# Editing a nanobody against antibiotic biosynthesis monooxygenase

The target is antibiotic biosynthesis monooxygenase from Pseudomonadota.

Target sequence: MTSKVLTVVAQLTAKPGQEEELGRRLRNMIPPTRVEKGCINYDLHRSNDDPATWMFYENWESKEDLDAHIAAQHFTDFQKVKDEVLAKEMVVQYFSPIKGD

Starting nanobody, numbered sequentially: QVQLVESGGGLVQPGGSLRLSCAASGFTSEIFANYDLGWFRQAPGQGLEAVAAIDGEDGNIYYADSVKGRFTISRDNSKNTLYLQMNSLRAEDTAVYYCAAKEQSYGGGQPSRTYWGQGTLVTVSS

This is the structural model for those sequences.
């Protein structure tokens, strides 16, 4: 079976006063994630309207590769202490690329 | 095709040091300086763990908590080589170590792939 690309948009909102610290921690995840098997891109963005809002735009070669990323130590280490910097639960949305035929 | 060859593994006593090297060759479209690079390890019966990573021109560095203060990742772009200096080695550092490289995306276009070396074994044992 051929793998199907999975698109992820993940929004993270910093606690007041933790906007830059959240950004620093999110940047720290970029290097190990980008070299993971199946990572197509892992791009961090910051909202132009709200400096507390950060967003990852990601594409993965398969759901299996995304599942491996979610289980990876660098991701789970962030999750263990996320309440120090996040104001609310991360909002994660999944998309499928629309192919041309 | 990009090729990565690890070297420098071996048997070392606890508290000892090793320096791993990863020589890269075969570039066609991007120079080595633009690649995101990382060291991963796999201990027997365990999955891959990212040990350290350094992104392309931004130079942002990641270390796993288990190696902070003991391991140092570095790159020499003039030699197309990635290094991992491992100090104060412990038995739990025993693993096969792999280097990985991924060409940075230019935004839009083809997905880039991750290239992997074949690994070098590090054994920390009395």
């Amino acid at each position: 079976m051929t793998s199907k690309v999975l698109t992820v948009v993940a929004q993270l909102t910093a606690k007041p006063g933790q906007e830059e610290e959240l950004g620093r921690r999110l940047r720290n995840m970029i290097p190990p994630t980008r070299v993971e098997k199946g990572c197509i891109n892992y791009d961090l963005h910051r909202s132009n309207d709200d400096p507390a809002t950060w967003m990852f735009y990601e594409n993965w070669e398969s759901k299996e590769d995304l599942d491996a990323h979610i289980a990876a130590q660098h991701f789970t280490d962030f999750q263990k202490v996320k309440d120090e910097v996040l104001a609310k639960e991360m909002v994660v949305q999944y998309f499928s690329p629309i192919k041309g035929d | 095709q990009v090729q990565l060859v690890e070297s420098g593994g071996g048997l070392v006593q606890p508290g000892g040091s090793l320096r791993l090297s990863c020589a890269a060759s075969g570039f066609t479209s991007e120079i080595f300086a633009n690649y995101d690079l990382g060291w991963f390890r796999q201990a027997p019966g365990q999955g891959l763990e990212a040990v350290a990573a350094i992104d392309g021109e931004d130079g942002n560095i990641y270390y796993a908590d288990s190696v902070k203060g003991r391991f140092t990742i570095s790159r020499d772009n003039s030699k197309n080589t990635l290094y991992l200096q491992m100090n104060s080695l412990r038995a739990e550092d025993t693993a096969v170590y792999y280097c990985a490289a991924k060409e940075q995306s230019y935004g839009g276009g083809q997905p880039s792939r991750t290239y992997w070396g074949q690994g070098t074994l590090v054994t920390v044992s009395s």

All structures and binding changes here come from a model's prediction and assessment of each interface, not from measurement.

## Variant 1

Q: What do N60V and Y62F, both in the binder's CDR2, do?

A: Predicted binding is essentially unchanged, so the starting design remains the reference. Val60 gives up the hydrogen bond from Asn60 to the backbone of target Arg27 but still meets target Pro31. Phe62 keeps the tyrosine's contacts with target Asn28, Pro32 and His74 and adds Pro31. Both that hydrogen bond and the tyrosine hydroxyl appear dispensable.

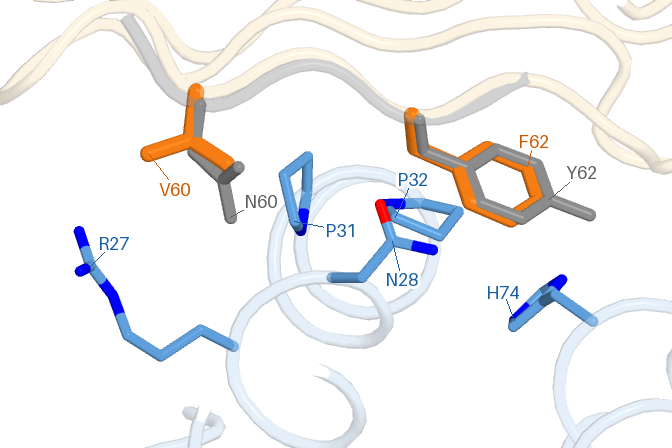
Y62F and N60V, with old side chains in gray, new ones in orange, and target Arg27, Asn28, Pro31, Pro32 and His74 in blue. These views use one predicted model apiece and draw its polar contacts as dashes; the description keeps to bonds found in a majority of the models.

## Variant 2

Q: How does the binder fare with D55K in CDR2 and K102R in CDR3?

A: It ranks far worse. In the reference, Asp55 rests on target Pro31, while Lys102 touches target Val35 and hydrogen-bonds to the target backbone at Arg34 and Cys39. The model cannot place the variant reliably. Arginine's broad tip may fit those backbone oxygens poorly, or Lys55 may repel target Arg34.

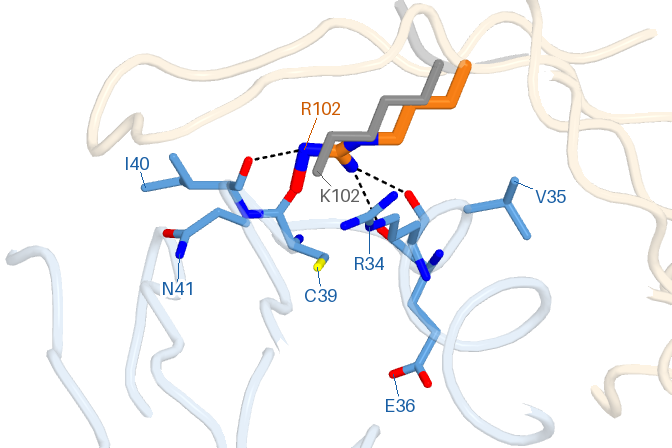
K102R with nearby target residues, including Arg34, Val35 and Cys39.

## Variant 3

Q: What follows from I54R in CDR2 and A100Y in CDR3?

A: Predicted binding is greatly reduced. Binder Ile54 and Ala100 only graze target Pro31 and Val35, respectively, and the variant has no dependable pose, so contacts do not explain the drop. The larger side chains might disturb the nanobody's own packing.

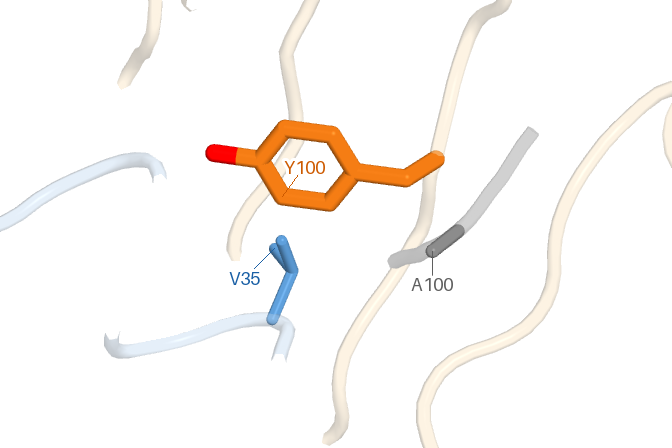
A100Y beside target Val35.

## Variant 4

Q: What if leucine enters CDR2 and CDR3 through Y62L and T114L?

A: The variant is much less likely to bind, by the model, which finds no convincing placement. Binder position 62 loses the ring that lies against target Asn28, Pro32 and His74. Leucine also lacks the hydroxyl of Thr114, a residue that hydrogen-bonds to the backbone of target Glu36. Either loss could be responsible.

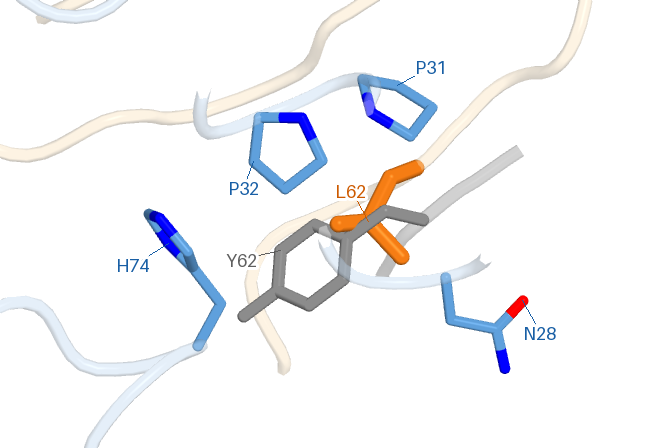
Y62L among target Asn28, Pro31, Pro32 and His74.

## Variant 5

Q: What does N60M do alone in CDR2?

A: The design ranks about level with the reference, and the edit is not kept. Met60 lies against target Arg27 and Pro31 without the asparagine's hydrogen bond to the Arg27 backbone. Nonpolar contact seems to be a fair exchange for that bond.

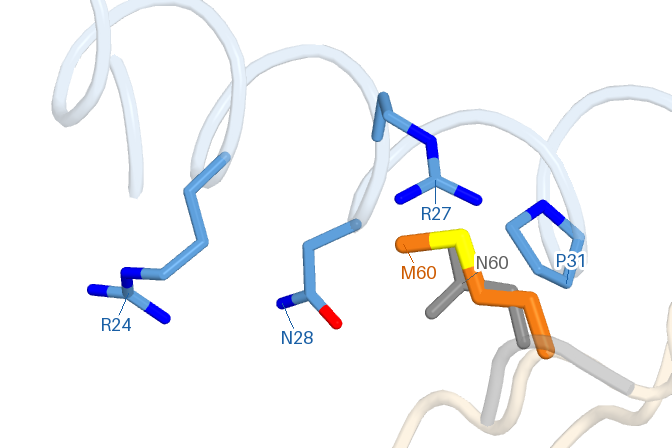
N60M near target Arg24, Arg27, Asn28 and Pro31.

## Variant 6

Q: How does D36Y in CDR1 compare with the reference?

A: Predicted binding stays about the same, and Asp36 is retained. Either side chain leans on target Arg34. Elsewhere, binder Asp55 gains a salt bridge to that arginine, while binder Lys68 approaches the similarly charged target Arg24. These effects may offset each other.

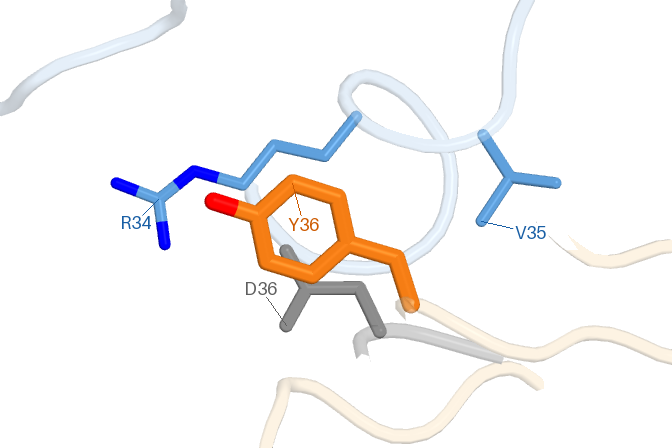
D36Y beside target Arg34 and Val35.

## Variant 7

Q: What is the effect of P111F in CDR3?

A: The ranking hardly moves, so the reference stands. Pro111 contacts target Ile40, whereas Phe111 meets target Glu61. Binder Glu57 also forms a salt bridge with target Arg34, but the rearranged contacts bring no evident net benefit.

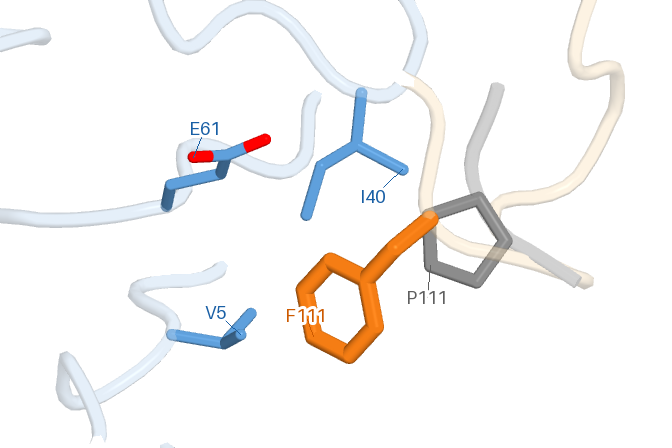
P111F with target Val5, Ile40 and Glu61.

## Variant 8

Q: What happens with the adjacent CDR2 edits I61Y and Y62S?

A: They are predicted to weaken binding, and the pose becomes uncertain. Binder Ile61 only brushes target Asn28, but Tyr62 spans target Asn28, Pro32 and His74. Serine is probably too small to cover that surface, although added bulk at position 61 may contribute.

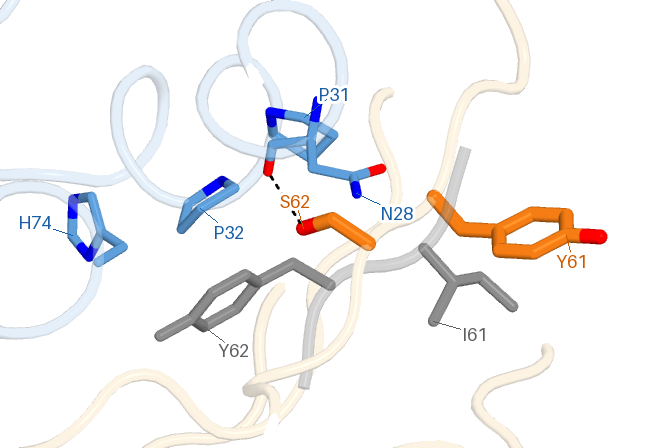
Y62S and I61Y near target Asn28, Pro31, Pro32 and His74.

## Variant 9

Q: And if Y62S is paired with T114F in CDR3?

A: Predicted binding is sharply reduced, with no trustworthy pose. The binder loses both the ring against target Pro32 and His74 and the threonine that bonds to the backbone of target Glu36. Every variant lacking an aromatic residue at 62 ranks worse, and those also replacing Thr114 fall further. This suggests that both positions matter, though neither is tested alone.

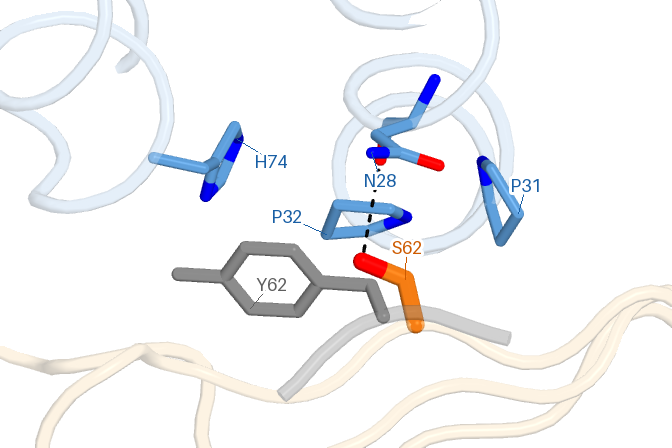
Y62S facing target Asn28, Pro31, Pro32 and His74.

## Variant 10

Q: What comes of G109Y in CDR3?

A: The edit is predicted to strengthen binding, and this variant becomes the reference. Gly109 has no consistent contact, whereas Tyr109 reaches target Asn59, on a strand, and Pro97, in a loop. The ring probably helps by covering unused surface. Elsewhere, binder Glu57 gains a salt bridge with target Arg34, Lys102 bonds to the backbone of target Glu36, and Pro111 leaves target Ile40.

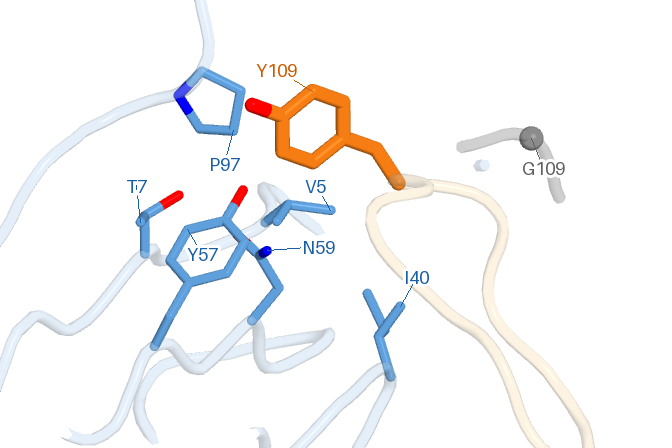
G109Y, with the old binder laid onto the new pose, near target Ile40, Asn59 and Pro97.

## Variant 11

Q: How do A53M in CDR2 and G108M in CDR3 affect the design?

A: It ranks far below the reference and cannot be positioned with confidence. Binder Ala53 sits against target Pro31 and Pro32, where a long methionine may not fit. Gly108 only skims target Ile40, but replacing it could reshape the loop. Crowding at position 53 is plausible but unproven.

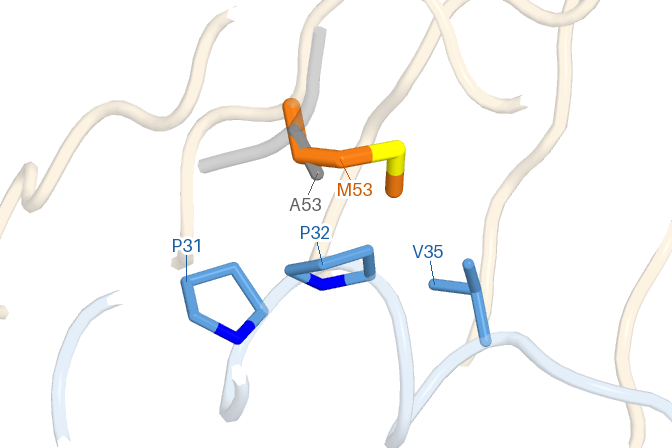
A53M beside target Pro31, Pro32 and Val35.

## Variant 12

Q: What does removing a CDR3 hydroxyl with Y109F do?

A: It is predicted to diminish binding, so Tyr109 stays. Phe109 still contacts target Asn59 and Pro97, although binder Pro111 loses its contact with target Glu61. The hydroxyl may suit this partly polar site or help position the loop, but the contacts show no hydrogen bond that would explain its value.

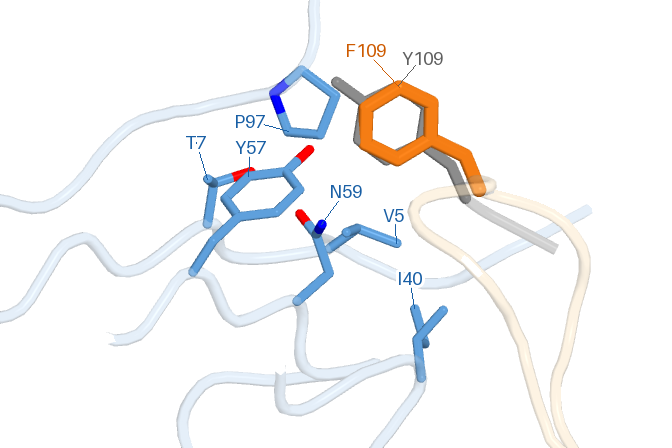
Y109F with surrounding target residues, including Tyr57, Asn59 and Pro97.

## Variant 13

Q: Where do N60L in CDR2 and Q104R in CDR3 leave the design?

A: Predicted binding is improved, and both edits join the reference. Leu60 settles against target Arg27 and Pro31, which Asn60 touches only lightly in the previous reference, and binder Tyr109 gains contact with target Val5. Leucine suits the proline ring and the arginine's hydrocarbon stem. Neither Gln104 nor Arg104 engages the target consistently, yet an indirect contribution remains possible, especially as the earlier nonpolar replacements at 60 bring no gain.

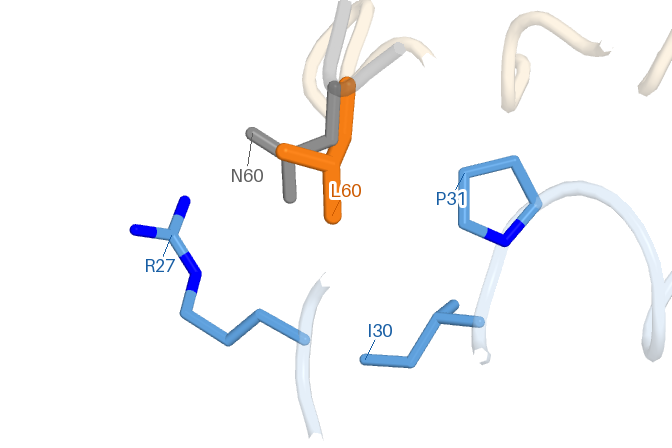
N60L alongside target Arg27, Ile30 and Pro31.

## Variant 14

Q: What about F32Y and N34K in the binder's CDR1?

A: By the model, the variant is about as likely to bind as the reference, and neither edit is carried forward. These positions make no lasting contact with the target before or after, which probably explains why the added hydroxyl and charge matter little.

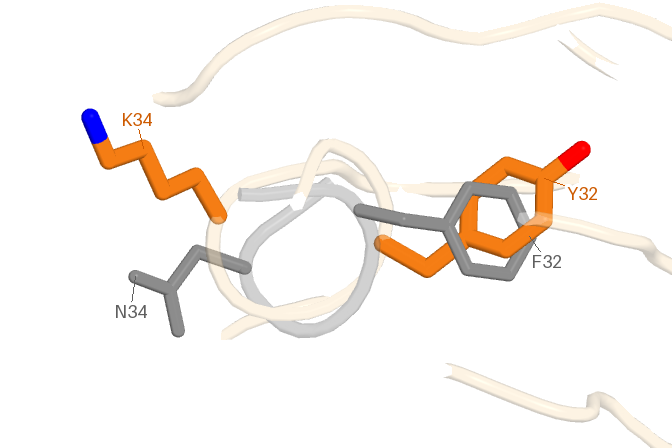
F32Y and N34K, with no target residue close enough to be drawn.

## Variant 15

Q: What results from S105A and G108L, both in CDR3?

A: The pair is predicted to boost binding and gives the new reference. Ser105 and Gly108 only graze target Ile40. Now Ala105 rests against that nonpolar side chain, and Leu108 takes over target Asn59 and Pro97 from Tyr109, which reaches target Lys99 instead. Binder Ser112 adds a backbone hydrogen bond to target Glu61, and Lys102 gains packing against target Cys39. The loop seems to fit better as a whole, so neither edit earns the credit alone.

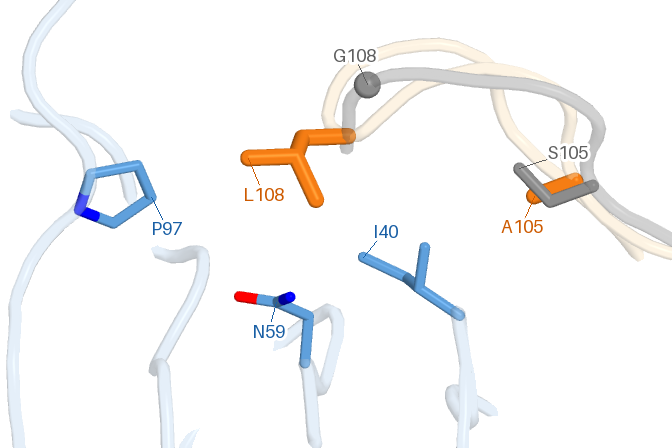
G108L and S105A, with the old binder laid onto the new pose, beside target Ile40, Asn59 and Pro97.

## Variant 16

Q: How does the design respond to P111R in CDR3?

A: Predicted binding is about unchanged, and the reference keeps its proline. Pro111 has only a glancing contact with target Glu61. Arginine could in principle pair with that acid, but it finds no stable partner on the target. A nearby opposite charge does not guarantee a salt bridge.

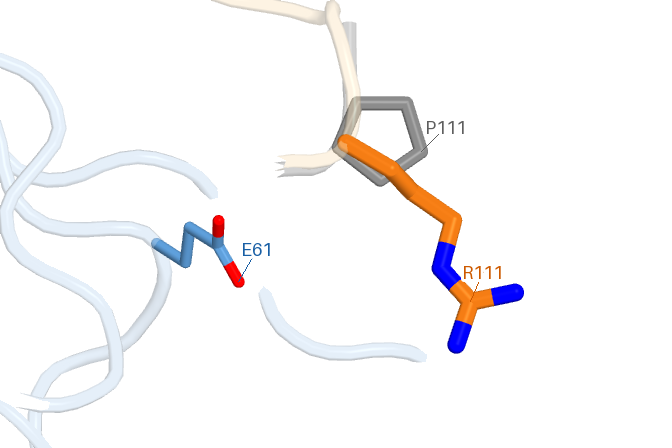
P111R near target Glu61.

## Variant 17

Q: What do A105V and P111G do together in CDR3?

A: The variant ranks worse and is set aside. Although larger, Val105 loses the alanine's contact with target Ile40, and Gly111 only brushes target Ile40 and Glu61. Binder Ser112 now meets that isoleucine, while Lys102 loses its packing against target Cys39. Valine's branching, glycine's flexibility or both may unsettle the loop.

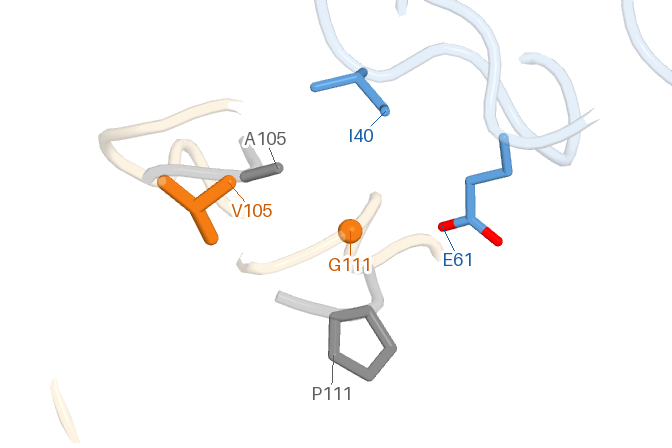
P111G and A105V with target Ile40 and Glu61.

## The overall best design

Variant 15, carrying N60L, Q104R, S105A, G108L and G109Y, is the best design. It ranks far better than the start, and its interface is predicted with moderate confidence.

Final sequence: QVQLVESGGGLVQPGGSLRLSCAASGFTSEIFANYDLGWFRQAPGQGLEAVAAIDGEDGLIYYADSVKGRFTISRDNSKNTLYLQMNSLRAEDTAVYYCAAKERAYGLYQPSRTYWGQGTLVTVSS

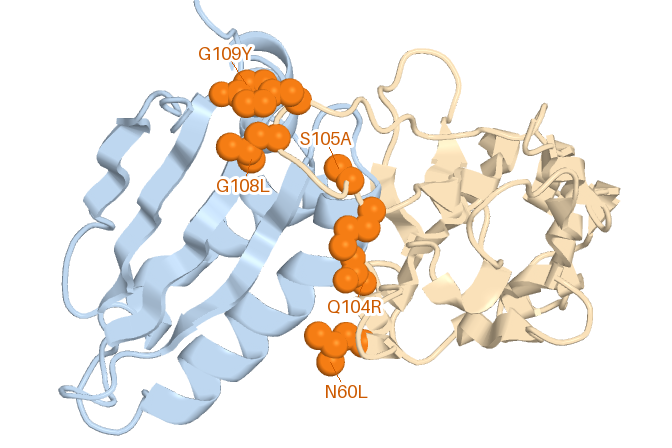
The whole final complex, with the target in pale blue, the binder in pale orange and side chains that differ from the start as orange spheres.

## What this target wants from a binder

Around the target's helical Pro31 and Pro32, the predictions favor close, largely nonpolar packing from CDR2: a small residue at 53, an aromatic ring at 62, and leucine at the fairly tolerant position 60. Acidic side chains at binder positions 55 and 57 complement target Arg34. Next to them, target Val35 is met by the binder's framework Phe40, by Lys102 and, through a hydrogen bond to its backbone, by Thr114.

Along CDR3, the predictions favor alanine at 105 against target Ile40, leucine at 108 against target Asn59 and Pro97, and tyrosine at 109 against target Ser3, Val5 and Lys99. Tyrosine has the most direct support, outranking both glycine and phenylalanine in single edits, though before the loop's contacts shift.

The predictions argue against added bulk at binder positions 53, 54, 100 and 105, loss of the ring at 62, charge reversal at 55, arginine at 102, and large nonpolar residues at 114. Each of these warnings rests on paired edits, so the blame for any one position is uncertain.